# Reshaping a minibinder's interface with a phage protein

A phenylalanine near the C-terminus of the target, a phage protein, sits at the end of a strand whose backbone is open to pairing with a partner. Nearby helices and loops offer a mixture of hydrophobic and charged side chains.

Target sequence: MKYYHVTPVKNMVAIQKDGLKPETFLAENIELARAFAVLYGWSPYALFEVNISSNAVVISDDHNEEYFKALLKTDSAKCYMTFNDIAKENLTLLGVWEFDRP

Starting minibinder, 77 residues: MSKLSKKEAKKKIKEIEKSFEDFVKRMMKSERPVNVEDPENLKKALSKNSIAEELYYGQQLQAELYKVKAYLKKLLQ

The predicted pose of the binder on its target:
Amino acid sequence: MKYYHVTPVKNMVAIQKDGLKPETFLAENIELARAFAVLYGWSPYALFEVNISSNAVVISDDHNEEYFKALLKTDSAKCYMTFNDIAKENLTLLGVWEFDRP
Amino acid sequence: MSKLSKKEAKKKIKEIEKSFEDFVKRMMKSERPVNVEDPENLKKALSKNSIAEELYYGQQLQAELYKVKAYLKKLLQ
């Protein structure tokens, strides 16, 4: 399964070297991940694609799924948390983005 | 003049949600890539603070929306 993680760019090099820690939040799709970067004010941010077994995650209820479904005009806006470390070999940096100044 | 009616409360909730939705969409549409293979661009990106006033404002608006929604839901019961 593919999942998506966003983080402030300052964390990018460490994640590329060491992977992701347990209990890292993962979004089911890129648009949801980007919405989280906006909400937390992470600009510039790095976007990682995480390729792991669905058995390695649990669904997270910490976010308001119904709010994000409405925001993104989608039928699903699920998030997950990992059980264990995620090795760097399972990560792909998709890029770094920034938002306009508000 | 009376306090908020149920109809007015529902309208205010939708207006607040729309305003925050518009803010988030505007920020997402402004996204542009940063070429981090260029060492100077990477250095610049790492030196930036991540919080901008409008992004901070968006977070504060969400917090106030939650408080207003809780109050208005109480009125709707």
């Amino acid at each position: 399964m593919k999942y998506y993680h966003v983080t402030p760019v300052k964390n990018m090099v460490a994640i590329q070297k060491d992977g992701l820690k347990p209990e890292t939040f993962l979004a089911e799709n890129i648009e949801l991940a980007r919405a989280f970067a906006v909400l937390y004010g992470w600009s510039p941010y790095a976007l990682f694609e995480v390729n792991i077994s669905s058995n390695a995650v649990v669904i997270s209820d910490d976010h308001n799924e119904e709010y994000f479904k409405a925001l993104l005009k989608t039928d699903s806006a699920k998030c997950y948390m990992t059980f264990n470390d995620i090795a760097k070999e399972n990560l792909t940096l998709l890029g770094v983005w920034e938002f306009d100044r508000p | 003049m009376s306090k908020l009616s149920k109809k007015e409360a529902k309208k205010k909730i939708k207006e607040i949600e729309k305003s925050f939705e518009d803010f988030v969409k505007r920020m997402m549409k402004s996204e542009r890539p940063v070429n981090v293979e260029d060492p100077e661009n990477l250095k610049k990106a790492l030196s930036k603070n991540s919080i901008a006033e409008e992004l901070y404002y968006g977070q504060q608006l969400q917090a106030e929306l939650y408080k207003v929604k809780a109050y208005l839901k109480k009125l709707l019961q």

All structures and outcomes were computed rather than measured, with each effect inferred from a model of the interface. Each step mutated the best design so far, called the template, and was compared with it. Residues belong to the binder unless assigned to the target.

## Step 1: Q59M/Q62L

In helix 3, Q59 rested against target Y40, and Q62 grazed target L39. The pair was predicted to be neutral, leaving the template unchanged. M59 reached target L39 and Y40, while L62 only brushed target Y67, perhaps burying too little surface to matter.

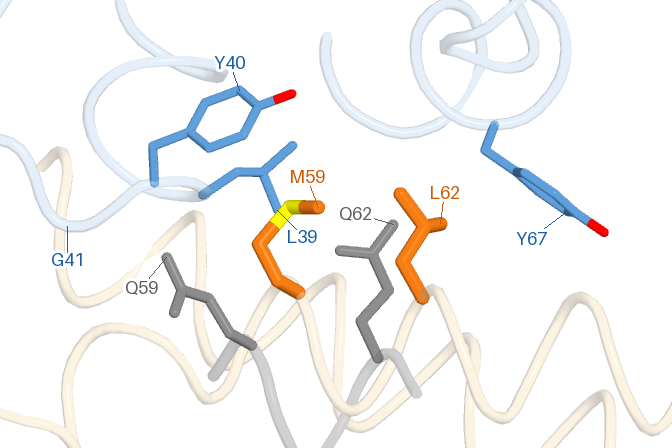
Q59M/Q62L, with old side chains in gray, new ones in orange, and target L39, Y40 and Y67 in blue. These views use one predicted model apiece and draw its polar contacts as dashes; the description keeps to bonds found in a majority of the models.

## Step 2: L42E/L46Y

In helix 2, L42 lightly touched target M12, and L46 lay against target V9. The mutations were predicted to be deleterious and were dropped. The variant could not be placed reliably, so contacts offered no explanation.

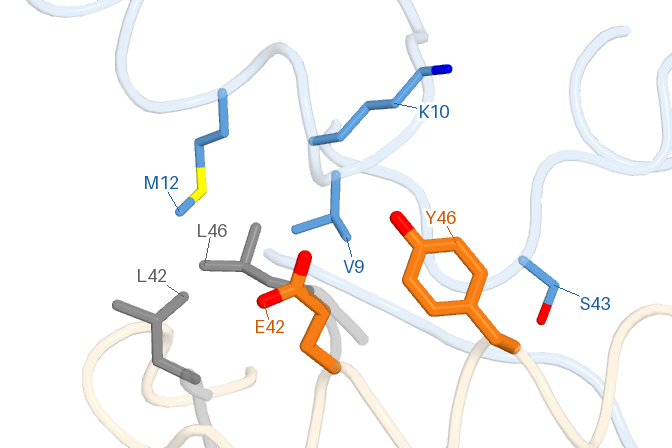
L42E/L46Y overlaid on the template's pose, near target V9 and M12.

## Step 3: L42E/L55H

L42 skirted target M12, while L55 in helix 3 covered target G41. The predicted effect was neutral, and the template stood. E42 leaned on target M12, and H55 hydrogen-bonded to the backbone of target L39 while contacting target Y40 and G41. Q59 lost target Y40, possibly offsetting these gains.

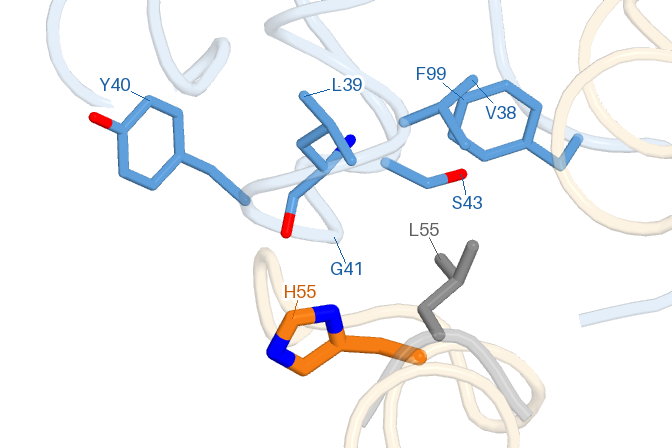
L55H beside target L39, Y40 and G41.

## Step 4: A52Y/Q59I

A52 in helix 3 had no steady partner, and Q59 touched target Y40. This pair was also predicted to be neutral and was not kept. Y52 found target S43, but I59 merely grazed target L39, suggesting an even trade.

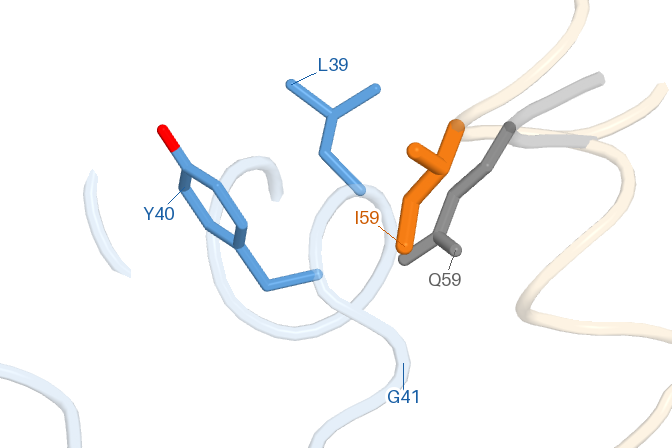
Q59I near target L39, Y40 and G41.

## Step 5: I51F/Q59M

I51 in helix 3 skimmed target G41, and Q59 still lay on target Y40. The combination was predicted to be beneficial and became the template.

Neither new side chain held a steady contact, so the benefit may have been indirect. N49 and Y57 gained hydrogen bonds to the backbones of target S43 and V38, respectively, and Y57 settled against target Y40. Neither mutation could be credited alone.

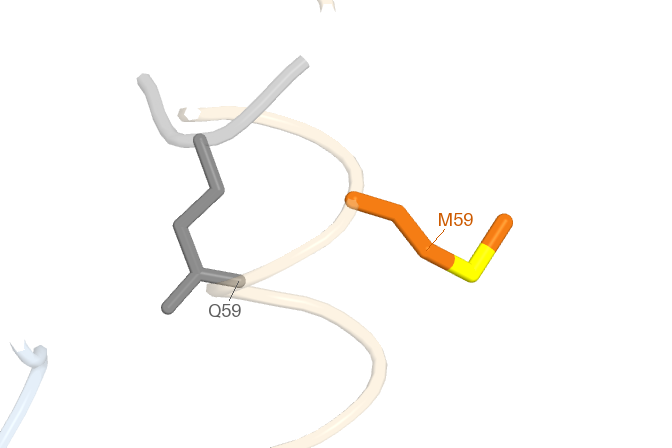
Q59M, with the old binder overlaid on the new pose.

## Step 6: M28L/P33W

M28 in helix 1 contacted target V38, and P33 in the binder's strand rested on target W97. The prediction was neutral, so neither mutation was retained. L28 touched target R34 and V38, and W33 stayed on target W97. The binder shifted, and new helix 1 contacts may have balanced the hydrogen bonds N49 lost.

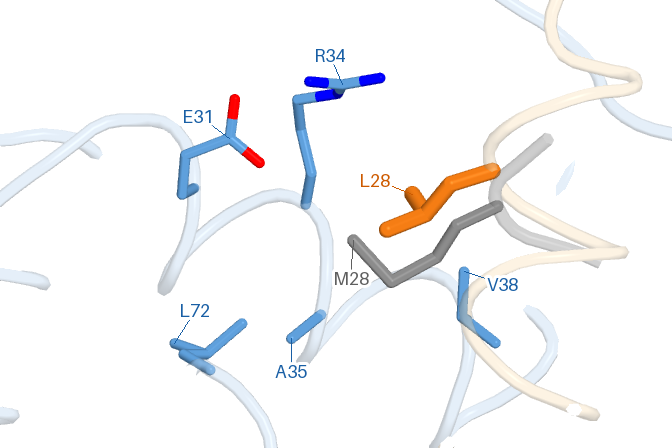
M28L among target R34, A35 and V38.

## Step 7: E21R/F23Y/A45E

In helix 1, E21 touched target L71 and formed a salt bridge with target K73, while F23 met target P102. A45 in helix 2 grazed target V9 and P44. Predicted to be deleterious, the set was discarded.

Y23 added contact with target V38, but R21 lost the salt bridge and E45 sat near the likewise negative target E98. Mismatched charges were a plausible cause.

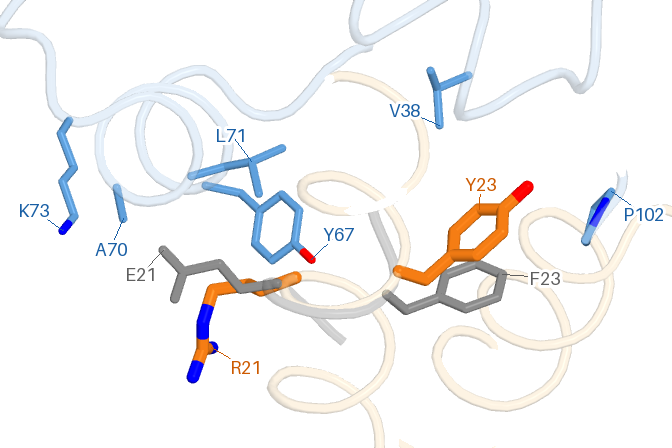
E21R/F23Y with target V38, L71, K73 and P102.

## Step 8: F20M/L42V/Y57R

F20 in helix 1 lay against target L39 and Y67, and L42 brushed target M12. Besides making its hydrogen bond, Y57 in helix 3 contacted target V38 through G41, R101 and P102. The outcome was predicted to be deleterious, and the template was retained.

In a shifted pose, M20 kept only target Y67, V42 remained peripheral, and R57 had no steady partner. Losing aromatic packing probably contributed.

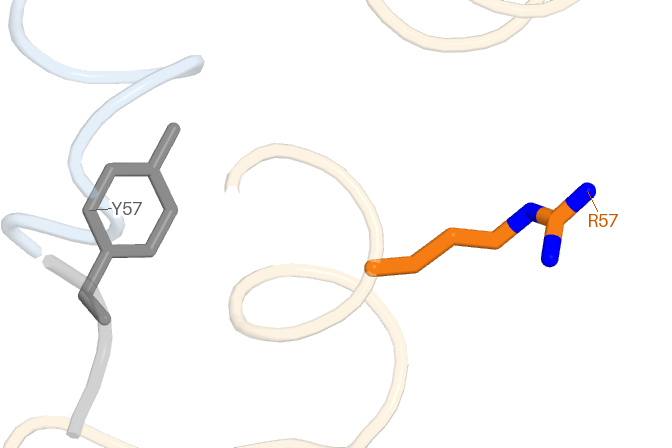
Y57R, with the old binder overlaid on the new pose.

## Step 9: F20L/E31I/E53N

F20 contacted target L39 and Y67. The strand residue E31 formed a salt bridge with target R34, hydrogen-bonded to target Y45 and touched target F99. E53 in helix 3 paired with target R101. The mutations were predicted to be neutral and were set aside.

The binder shifted, L20 kept only target Y67, and the polar links of both glutamates vanished. I31 nestled against target R34, W97 and F99, which may have compensated.

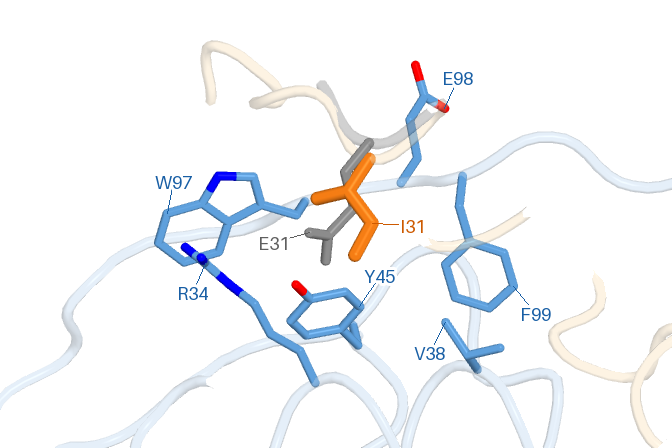
E31I among target R34, Y45, W97 and F99.

## Step 10: M28F/S50Y/Q62M

M28 rested on target V38, whereas S50 and Q62 in helix 3 lacked steady contacts. This trio was predicted to be strongly beneficial and became the template.

In the new pose, F28 lay against the target's E31 and R34, and M62 against its Y67 and L71. Y50 contacted target S43, P44 and R101, hydrogen-bonding to target S43 and the backbone of target F99. F20 gained target A70 and L71, and V24 gained target L72. Broader hydrophobic coverage of the target's helices likely helped, though no mutation was isolated.

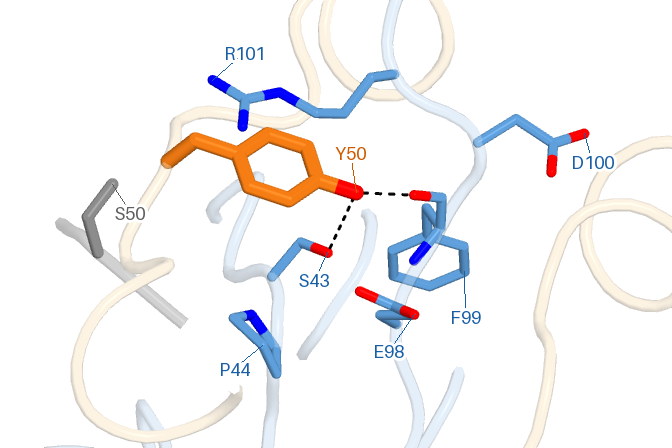
S50Y near target S43, P44, F99 and R101, with the old binder overlaid on the new pose.

## Step 11: F20Y/V34I

F20 now covered target A70 and L71. The loop residue V34 touched target V96 and E98, sharing a backbone hydrogen bond with the former. The changes were predicted to be neutral and were not adopted. Both replacements preserved these contacts, as conservative mutations often do, and I34 added target P44.

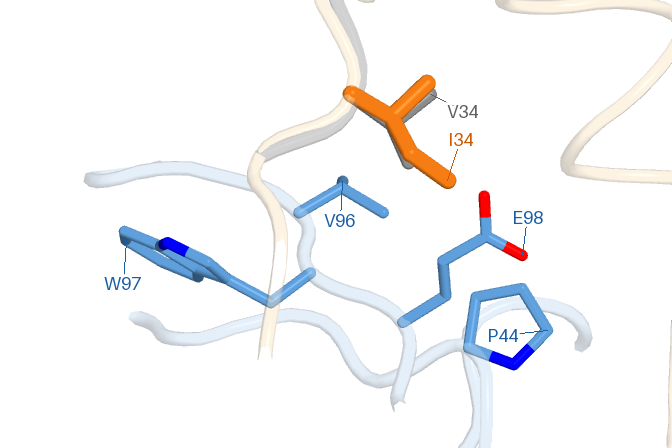
V34I beside target P44, V96 and E98.

## Step 12: E31A/A63Q

E31 made polar links to target R34 and Y45 and lay against target W97 and F99. A63 in helix 3 touched and hydrogen-bonded to target Y67. The predicted effect was strongly deleterious, so the template stayed.

A31 scarcely reached the target's strand, while Q63 contacted target N64, Y67 and F68. F20 and V24 also lost the contacts gained in step 10. Alanine, unlike isoleucine earlier, may have been too small to replace the glutamate's polar links with packing.

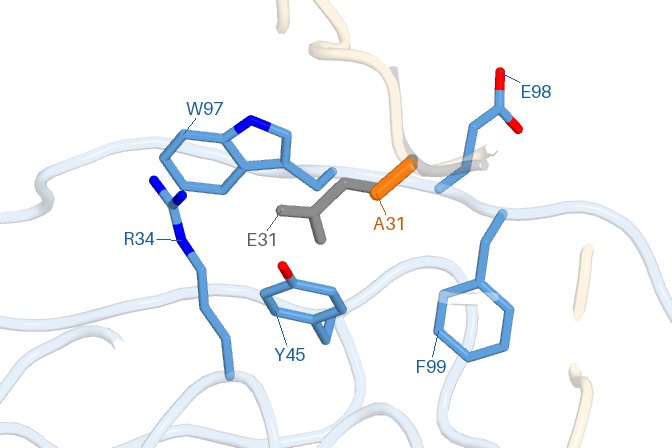
E31A facing target R34, Y45, W97 and F99.

## Step 13: Y50G/A52D/M59F

Y50 lay along target S43, P44 and R101. A52 fitted against target G41 and F99, with a backbone hydrogen bond to the glycine. M59 was surrounded by target A35, V38, L39, Y67 and L71. The set was predicted to be strongly deleterious and was dropped.

No reliable pose emerged. A buried charge at 52 or crowding at 59 was conceivable, but unconfirmed.

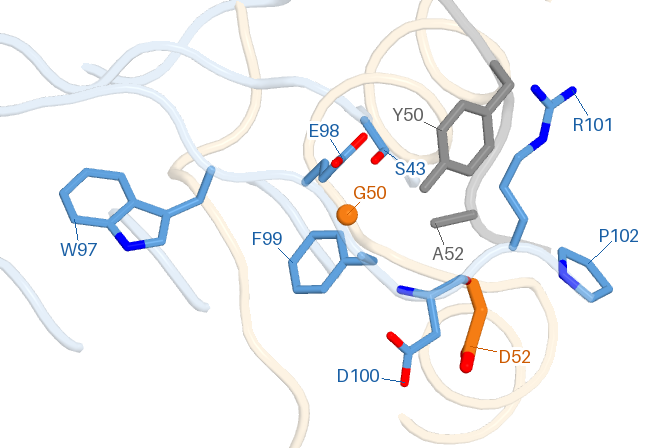
Y50G/A52D overlaid on the template's pose, near target S43, F99 and R101.

## Step 14: K43E/A52N

K43 in helix 2 had no steady partner, and A52 adjoined target G41 and F99. The prediction was deleterious, leaving the template in place. E43 also made no steady contact. N52 kept the backbone bond but lost target F99, suggesting that a larger, polar side chain fitted this pose poorly.

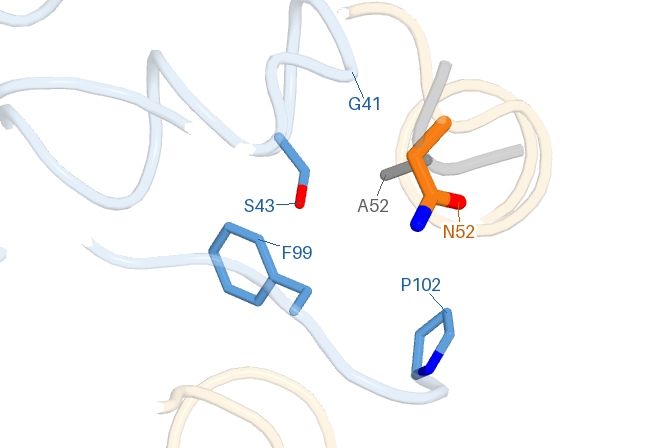
A52N beside target G41 and F99.

## Step 15: Y50S/A52S

Y50 and A52 shared backbone hydrogen bonds with target S43 and G41, respectively. The double mutation was predicted to be strongly deleterious and was discarded. The binder moved and both bonds disappeared, with S50 still touching target S43 and S52 only skimming target Y40, G41 and R101. Losing alanine's snug fit may have contributed.

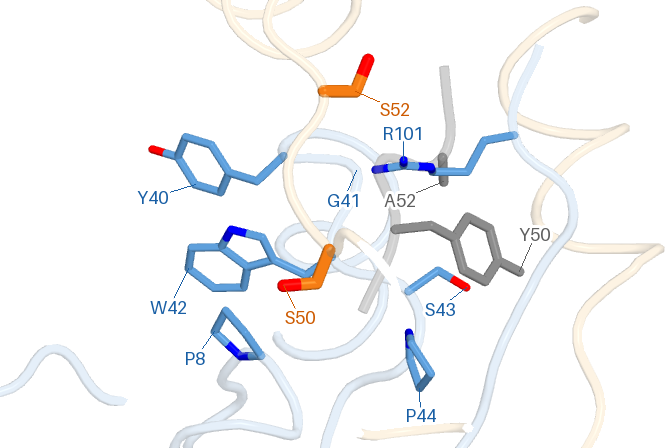
Y50S/A52S near target Y40, G41, S43 and R101.

## Step 16: Y50S/A63Q

Y50 engaged target S43, P44, F99 and R101, and A63 sat against target Y67. This pair was predicted to be beneficial and was carried forward.

S50 had no steady contact, and Q63 stayed on target Y67. S30 gained target P102 and V36 gained target M12, while A52 lost its backbone bond. These contacts did not clearly explain the gain. However, both mutations had appeared in strongly deleterious pairs, which cast suspicion on their earlier partners, E31A and A52S.

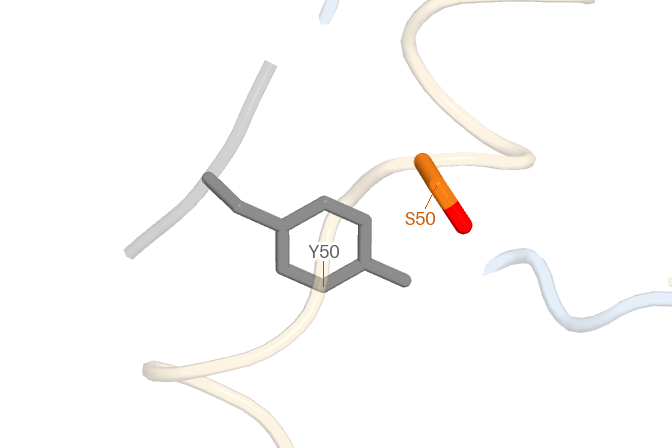
Y50S, with the old binder overlaid on the new pose.

## The resulting design: M28F/I51F/Q59M/Q62M/A63Q

Step 16 gave the best design, with a confidently modelled interface predicted to be far better than the starting one.

Final sequence: MSKLSKKEAKKKIKEIEKSFEDFVKRMFKSERPVNVEDPENLKKALSKNSFAEELYYGMQLMQELYKVKAYLKKLLQ

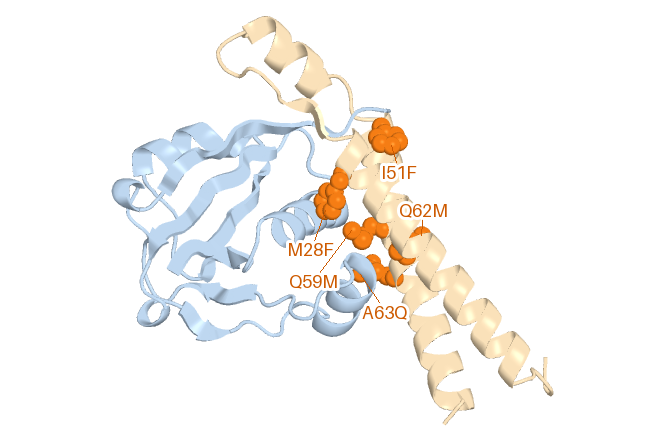
The final complex, with the target in pale blue, the binder in pale orange, and side chains that differ from the start as orange spheres.

## What this target wants from a binder

The predictions favored hydrophobic coverage of the target's helices around A35, V38, L39, Y67 and L71. The binder supplied it through M59 and M62, alongside F20, V24 and M27. Aromatic rings flanked this patch, with F28 against target R34 and F51 against target F99 through P102.

They also favored backbone pairing of binder residues 30, 32 and 34 with target D100, E98 and V96. Position 31 appeared to need enough side chain to reach target R34 and F99, either glutamate or, tolerably, isoleucine. Position 52 did best as alanine in the later pose, whereas tyrosine at 50 was dispensable despite its many contacts.

The predictions argued against alanine at 31, polar replacements at 52, and like charges near target K73 or E98. Because mutations always came in groups, each of these preferences remains an inference.